# Reviewing a minibinder against a TIGR01459 family HAD-type hydrolase

Starting design, 93 residues: MRVRKGEYTAEVYARDNFVLVEIRDSDGEPFIYVRLGLESMSRLHLILYPLVEMLKIPRDDAERLRRAVEDVWRDARRGRAGRRSRRRVVLRN

Target, from an alphaproteobacterial TIGR01459 family HAD-type hydrolase: MHELSSRYPVWFCDIWGVVHDGHTPNPATSDTLSRHRANGGIVILVTNSPRSNVGVEKQIAAIGVPRATHDAIVTSGDVTRTLIEEHGGGRIFHLGPERDHSIFEGLDVQRVPLDDAKAVLCTGLFNDRTETPDDYRELLASIKSRDLEMICANPDKIVRIGSRILFCAGALADAYQGSAARF

A model of the two together, with the target as the first chain:
Amino acid sequence: MHELSSRYPVWFCDIWGVVHDGHTPNPATSDTLSRHRANGGIVILVTNSPRSNVGVEKQIAAIGVPRATHDAIVTSGDVTRTLIEEHGGGRIFHLGPERDHSIFEGLDVQRVPLDDAKAVLCTGLFNDRTETPDDYRELLASIKSRDLEMICANPDKIVRIGSRILFCAGALADAYQGSAARF
Amino acid sequence: MRVRKGEYTAEVYARDNFVLVEIRDSDGEPFIYVRLGLESMSRLHLILYPLVEMLKIPRDDAERLRRAVEDVWRDARRGRAGRRSRRRVVLRN
């Protein structure tokens, strides 16, 4: 695998569980990615995080991931901001926790109540530690009755943290029926 | 990042529980390598979006690539190990 992939100058590499485990960088991965770049290659890191590439850069640096490992980071937050500008209609109902409000910074859109919305941005459950998609049946039905498009910022359905499973925005997008997620 | 104008060719296939996307430039030289685990297919949009922006390819080409990856992934999940399922998609810059 290494020998074949080294013939390709541009690599895309997932962050979580590959580059670090949430606490410690993977030294073998860091060495491989840094060597590729030293040989003239390009490494693009990808993650389903709703944070911006700037925010993820700070996060992985704090974990200890060397800056030499990558040329760029692409996050779901970055892609989602583009989708909001292209498809949001200027008025967005945010289905998700307040910690994700920064995704709207610098965008020419207004976060509004559902009754005023032209589209829905789903970044996750309001409290993913205590809730499941079933808790959202009534809200999702209300969104569907308004024929609103849902932009999904995290297509993952679950994330495992220790022995716990937390539901992500993708689980709500699935419950919203097939055409809900735009990516 | 320096990107040459021309037709890029994406080869998509499954191997060792991965879906692989290998992109070559118009001279046939290796350019981009993507490896997606079968459980990591939710990251496909994170690969496609920068490809569209970096290569300046039409949306229709990106959609054909997406479908090719999903088809190969679906075949791999059905236990078609040993069968050579390979898709080729032209990406016009």

The binder's third strand pairs with the target's backbone at Val10 and Phe12. Its first helix lies against target Phe12, Val46, Asn48 and Val79. All structures and binding effects here are computed, not measured.

Residues are the binder's unless marked as the target's. Each mutant is built on and compared with the baseline, the best design so far.

## 1. Glu22Ile and Leu46Arg

Glu22 hydrogen-bonds to target Tyr8, and Leu46 rests against target Val46, Thr47, Asn48 and Ser76. The mutant ranks far lower, with no reliable pose. A long cation may fit poorly at 46, though either swap could be responsible.

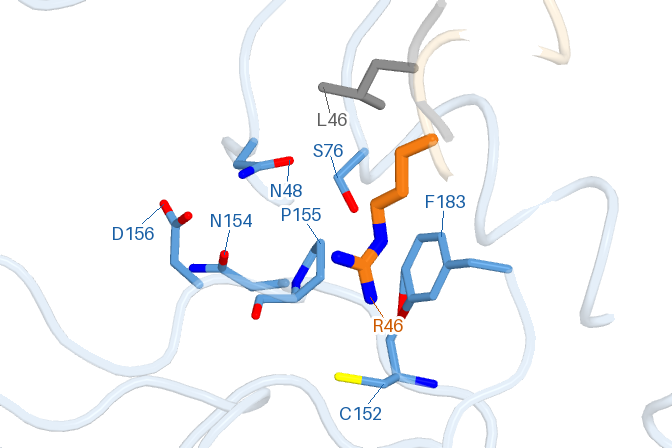
Leu46Arg overlaid on the baseline pose near target Asn48 and Ser76, with the old side chain gray, the new one orange and target residues blue. The close-ups each come from a single predicted structure, whose polar contacts are dashed; the text follows the consensus of the predictions, so the two can differ.

## 2. Pro30Trp and Ile32Val

Pro30 touches target Arg7 and Tyr8, while Ile32 covers target Val10 and Phe12. The predicted effect is negative. Val32 keeps both partners, but Trp30 moves to target Pro9, suggesting that its bulk suits this loop poorly.

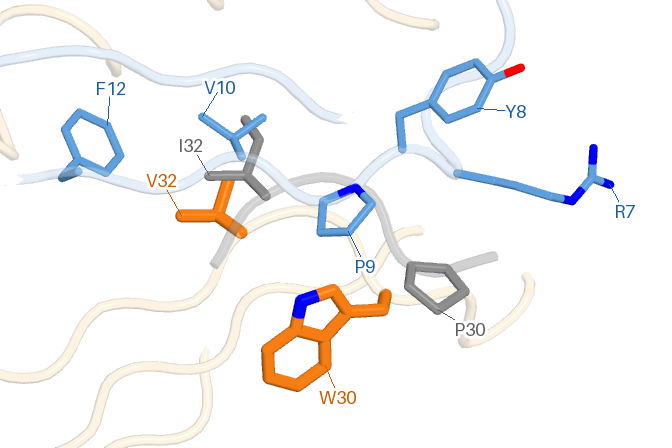
Pro30Trp and Ile32Val beside target Tyr8, Pro9, Val10 and Phe12.

## 3. Arg15His, Glu22Tyr, Ile32Asp and Ile47Lys

Arg15 has no stable partner, Glu22 meets target Tyr8, and Ile32 and Ile47 both touch target Phe12. The swaps are predicted to impair binding severely, and no dependable pose emerges. Placing two charges against a hydrophobic ring is a plausible cause.

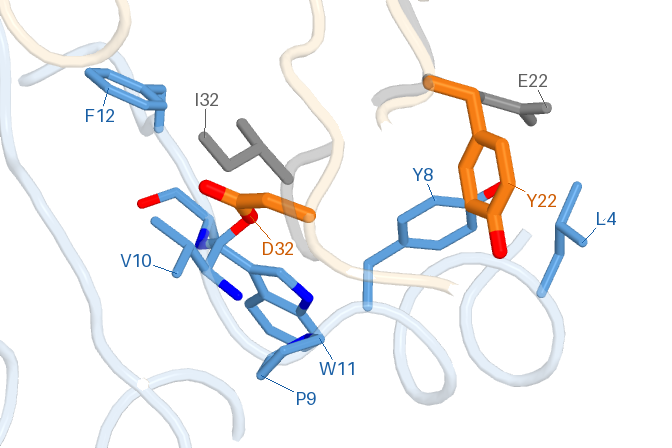
Glu22Tyr and Ile32Asp overlaid on the baseline pose near target Tyr8, Val10 and Phe12.

## 4. Arg35Gln and Leu36Ile

Arg35 grazes target Met1, and Leu36 makes no lasting contact. This mutant ranks higher and becomes the baseline. Gln35 touches target Leu4 and forms backbone hydrogen bonds with target Phe12 and Asp14, which Ile36 brushes. Longer strand pairing may explain the gain.

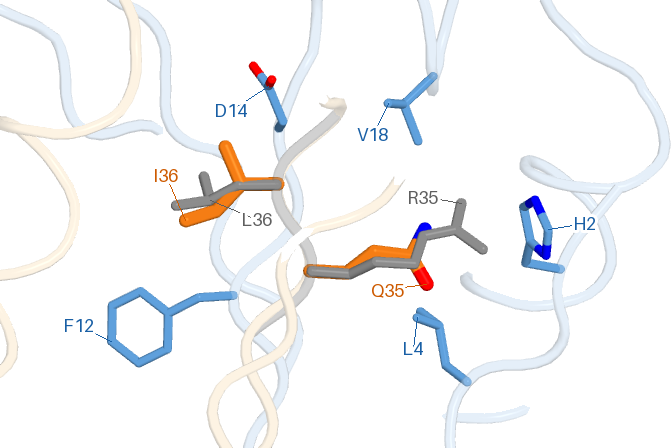
Arg35Gln and Leu36Ile near target Leu4, Phe12 and Asp14, with the earlier binder overlaid on the mutant's pose.

## 5. Ile32Val, His45Phe, Leu46Glu and Leu48Ser

Ile32 covers target Val10 and Phe12, His45 meets target Asn154 and Pro155, and Leu46 touches target Ser76 and Val79. Leu48 has no steady partner. The ranking is essentially unchanged, so the baseline stays. Phe45 spreads to target Val79 and Phe183, and Glu46 hydrogen-bonds to the backbone of target Asn48. This site apparently accommodates some polarity.

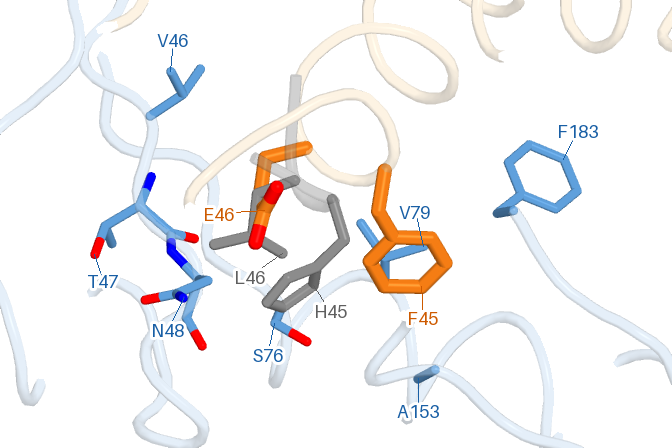
His45Phe and Leu46Glu among target Asn48, Ser76, Val79 and Phe183.

## 6. Glu22Phe, Tyr33Gln, Leu46Glu and Arg66Leu

Glu22 bonds to target Tyr8, Tyr33 lies against target Leu4, Ser5 and Tyr8, and Leu46 meets target Ser76 and Val79. Arg66 lacks a stable contact. The predicted effect is neutral. Phe22 still touches target Tyr8, while Gln33 preserves strand pairing and hydrogen-bonds to target Ser5, perhaps offsetting the lost ring.

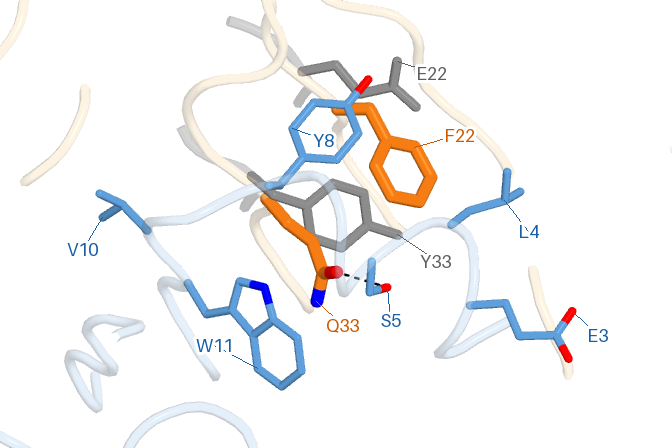
Tyr33Gln and Glu22Phe beside target Ser5, Tyr8 and Trp11.

## 7. Gly37Arg and Arg59Met

Gly37 bonds through its backbone to target Asp14, and Arg59 has no regular partner. The mutant ranks level with the baseline. Arg37 keeps that bond and reaches target Trp16, Gly17 and Val18, but these extra contacts bring no evident benefit.

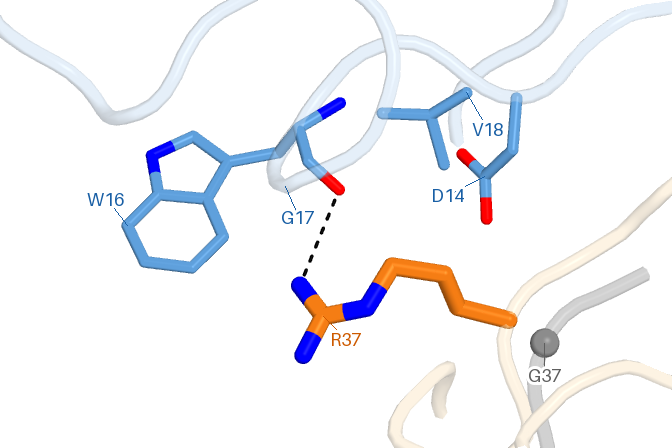
Gly37Arg beside target Asp14, Trp16, Gly17 and Val18.

## 8. Tyr33Phe, Ser40Thr, Arg43Asn and Ile47Val

Tyr33 lies against target Leu4, Ser5 and Tyr8. Arg43 now only grazes target Asn48, and neither Ser40 nor Ile47 holds a contact. The combination is predicted to improve binding, and all four swaps carry forward.

Phe33 adds target Met1 and His2, Asn43 hydrogen-bonds to the backbone of target Asn48, and Val47 settles against target Phe12 and Val46. Thr40 stays free. Smaller side chains may seat the helix more snugly, although no swap is tested alone.

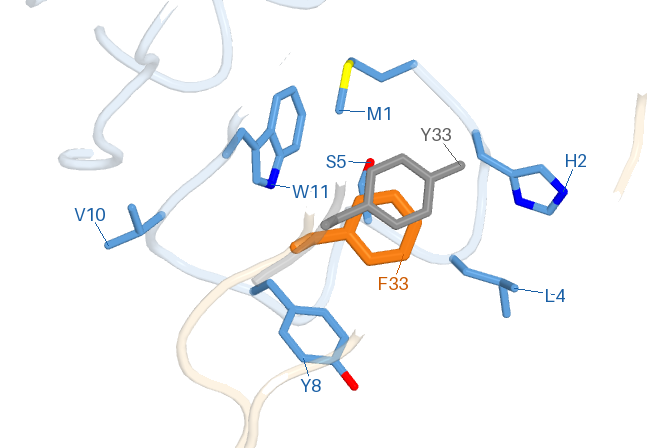
Tyr33Phe among target Met1, His2, Leu4, Ser5 and Tyr8.

## 9. Leu20Pro and Tyr49Gln

Leu20 touches target His2, and Tyr49 covers target Val79, Leu83 and Phe183. The mutant ranks lower. Pro20 loses its partner, and Gln49 only skims target Val79 and Phe183. Reduced hydrophobic cover could be responsible, as could proline disrupting the second strand.

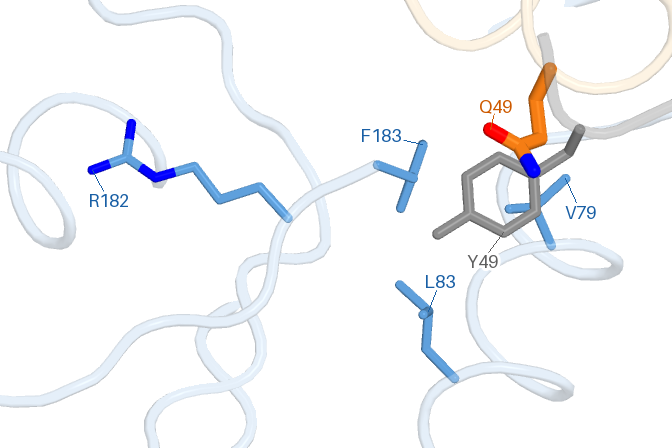
Tyr49Gln near target Val79, Leu83 and Phe183.

## 10. Arg15Ser and Asn43Gln

Arg15 now rests on target His2 and Leu4, while Asn43 bonds to the backbone of target Asn48. Predicted binding holds steady, leaving the baseline in place. Ser15 gives up most contact, and Gln43 bonds to the backbone of both target Val46 and Asn48. Either amide seems workable.

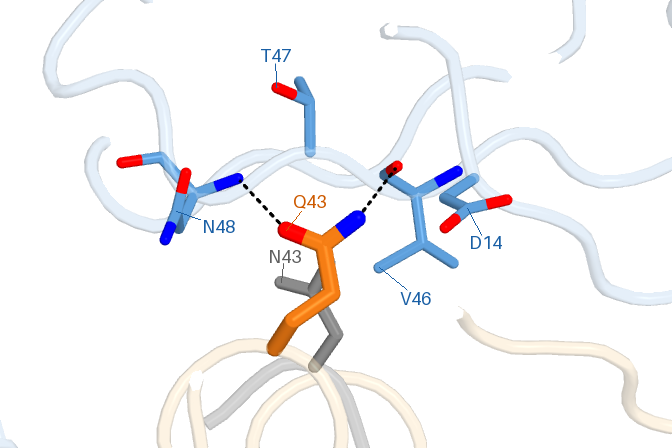
Asn43Gln beside target Val46, Thr47 and Asn48.

## 11. Leu20Ala, Phe33Asp, Val47Leu and Arg66Lys

Leu20 meets target His2, Phe33 covers the target's N-terminal segment, Val47 touches target Phe12 and Val46, and Arg66 bonds to the backbone of target Phe183. The predicted effect is negative. Leu47 and Lys66 retain their contacts, but Ala20 loses its own. Asp33 keeps strand pairing yet packs only against target Tyr8, so lost cover is a likely cause.

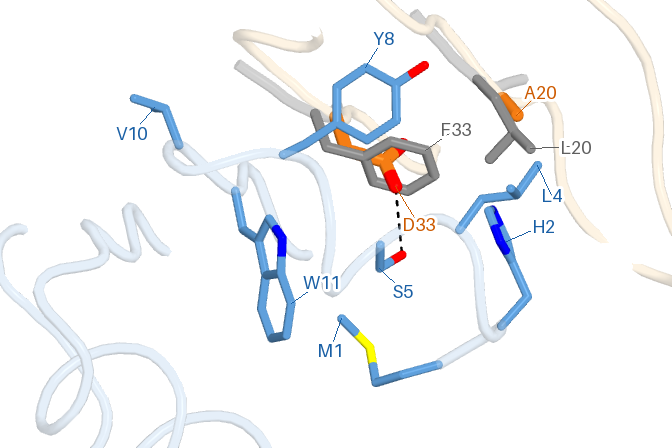
Phe33Asp and Leu20Ala near target His2, Leu4 and Tyr8.

## 12. Met1Gln and Met41Arg

Met1 touches target Val10 and Ile42, while Met41 has no steady partner. The ranking hardly moves. Gln1 lets go of the target and Arg41 brushes target Asp156, suggesting that the terminal contact is dispensable.

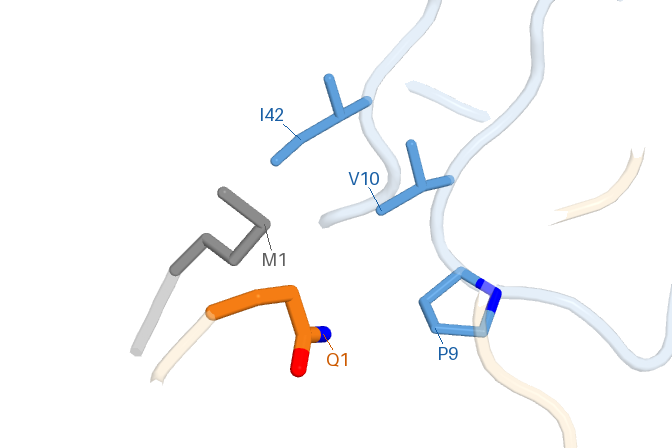
Met1Gln near target Val10 and Ile42.

## 13. Phe31Tyr, Val34Leu, Ile36Trp and Leu46His

Phe31, Val34 and Ile36 touch target Val10, Phe12 and Asp14, respectively. Leu46 nestles among target Val46, Thr47, Thr75, Ser76, Val79 and Phe183. These swaps are predicted to impair binding. The strand positions keep their partners, but His46 merely grazes target Asn48, and Gly37 loses its bond to target Asp14. Poor filling at 46 or crowding by Trp36 may contribute.

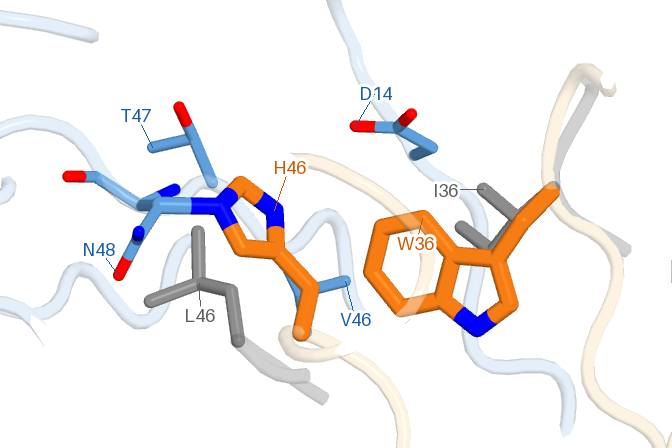
Leu46His and Ile36Trp near target Asp14, Val46 and Asn48, with the baseline overlaid on the mutant's pose.

## 14. Val34Tyr and Pro50Glu

Val34 and Pro50 both rest on target Phe12. The predicted effect is positive, making this the new baseline. Both positions keep that contact, while Tyr34 adds a hydrogen bond to target Asp14 and Glu50 reaches target Val74. Tyrosine plausibly suits the adjoining aromatic and acidic residues, and removing proline may regularize the helix.

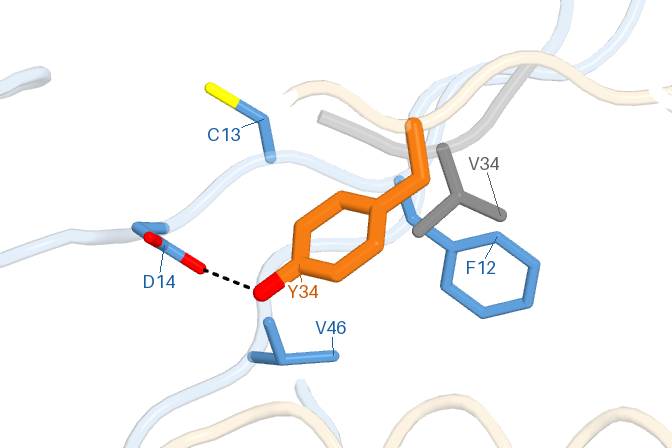
Val34Tyr beside target Phe12 and Asp14.

## 15. Glu22Gln and Phe33Trp

Glu22 touches target Tyr8, and Phe33 covers target Met1, Leu4, Ser5 and Tyr8. The mutant ranks about the same and is not kept. Gln22 retains its partner, while Trp33 trades target Met1 for His2 and Trp11. The larger ring appears to fit without advantage.

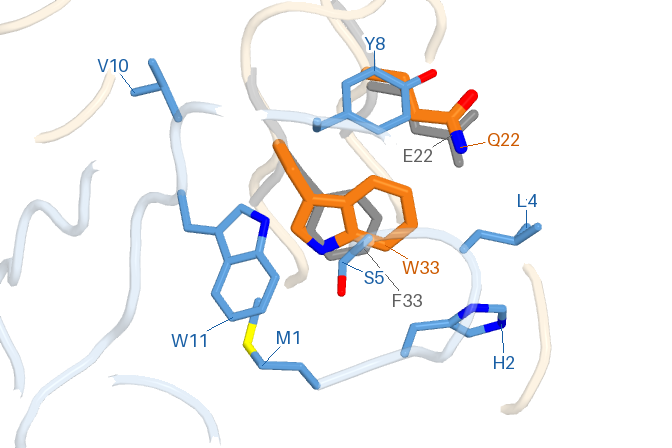
Phe33Trp and Glu22Gln near target His2, Tyr8 and Trp11.

## 16. Pro30Ile and Val47Trp

Pro30 sits against target Arg7 and Tyr8, and Val47 against target Phe12 and Val46. The mutant ranks lower, and its pose shifts. Ile30 only brushes target Pro9, while Trp47 keeps just target Phe12. Tryptophan may displace the helix, though both mutants lacking Pro30 fall in rank.

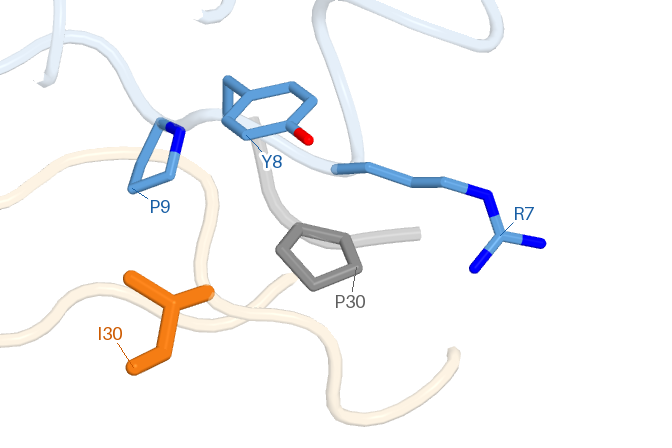
Pro30Ile near target Arg7, Tyr8 and Pro9.

## The resulting design

Mutant 14 is the best overall and ranks far higher than the start, with a confidently predicted interface. It carries Tyr33Phe, Val34Tyr, Arg35Gln, Leu36Ile, Ser40Thr, Arg43Asn, Ile47Val and Pro50Glu.

Final sequence: MRVRKGEYTAEVYARDNFVLVEIRDSDGEPFIFYQIGLETMSNLHLVLYELVEMLKIPRDDAERLRRAVEDVWRDARRGRAGRRSRRRVVLRN

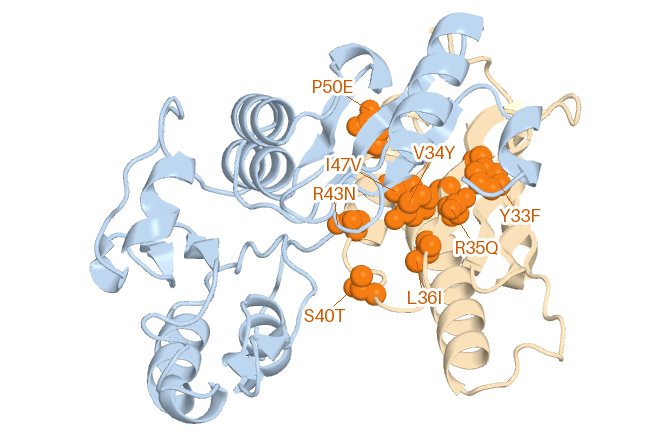
The final complex, with the target pale blue, the binder pale orange and side chains that differ from the start as orange spheres.

## What this target wants

The predictions favor a strand paired with target Val10 and Phe12, with hydrophobic side chains at 31 and 32. They favor phenylalanine at 33 over the target's N-terminal segment, though tryptophan and glutamine are tolerated. Tyr34 links target Phe12 and Asp14, and the preferred strand continues with Gln35 and Ile36.

On the helix, they favor an amide at 43 near target Asn48, leucine or possibly glutamate at 46, and a small hydrophobe at 47. Tyr49 covers target Val79 and Phe183, and Glu50 lies against target Phe12 and Val74. Leu20 and Pro30 appear worth preserving.

The changes to avoid, inferred from combined swaps, are charges at 32 or 47, aspartate at 33, arginine or histidine at 46, and tryptophan at 36 or 47. Extra peripheral contacts alone bring no clear predicted gain.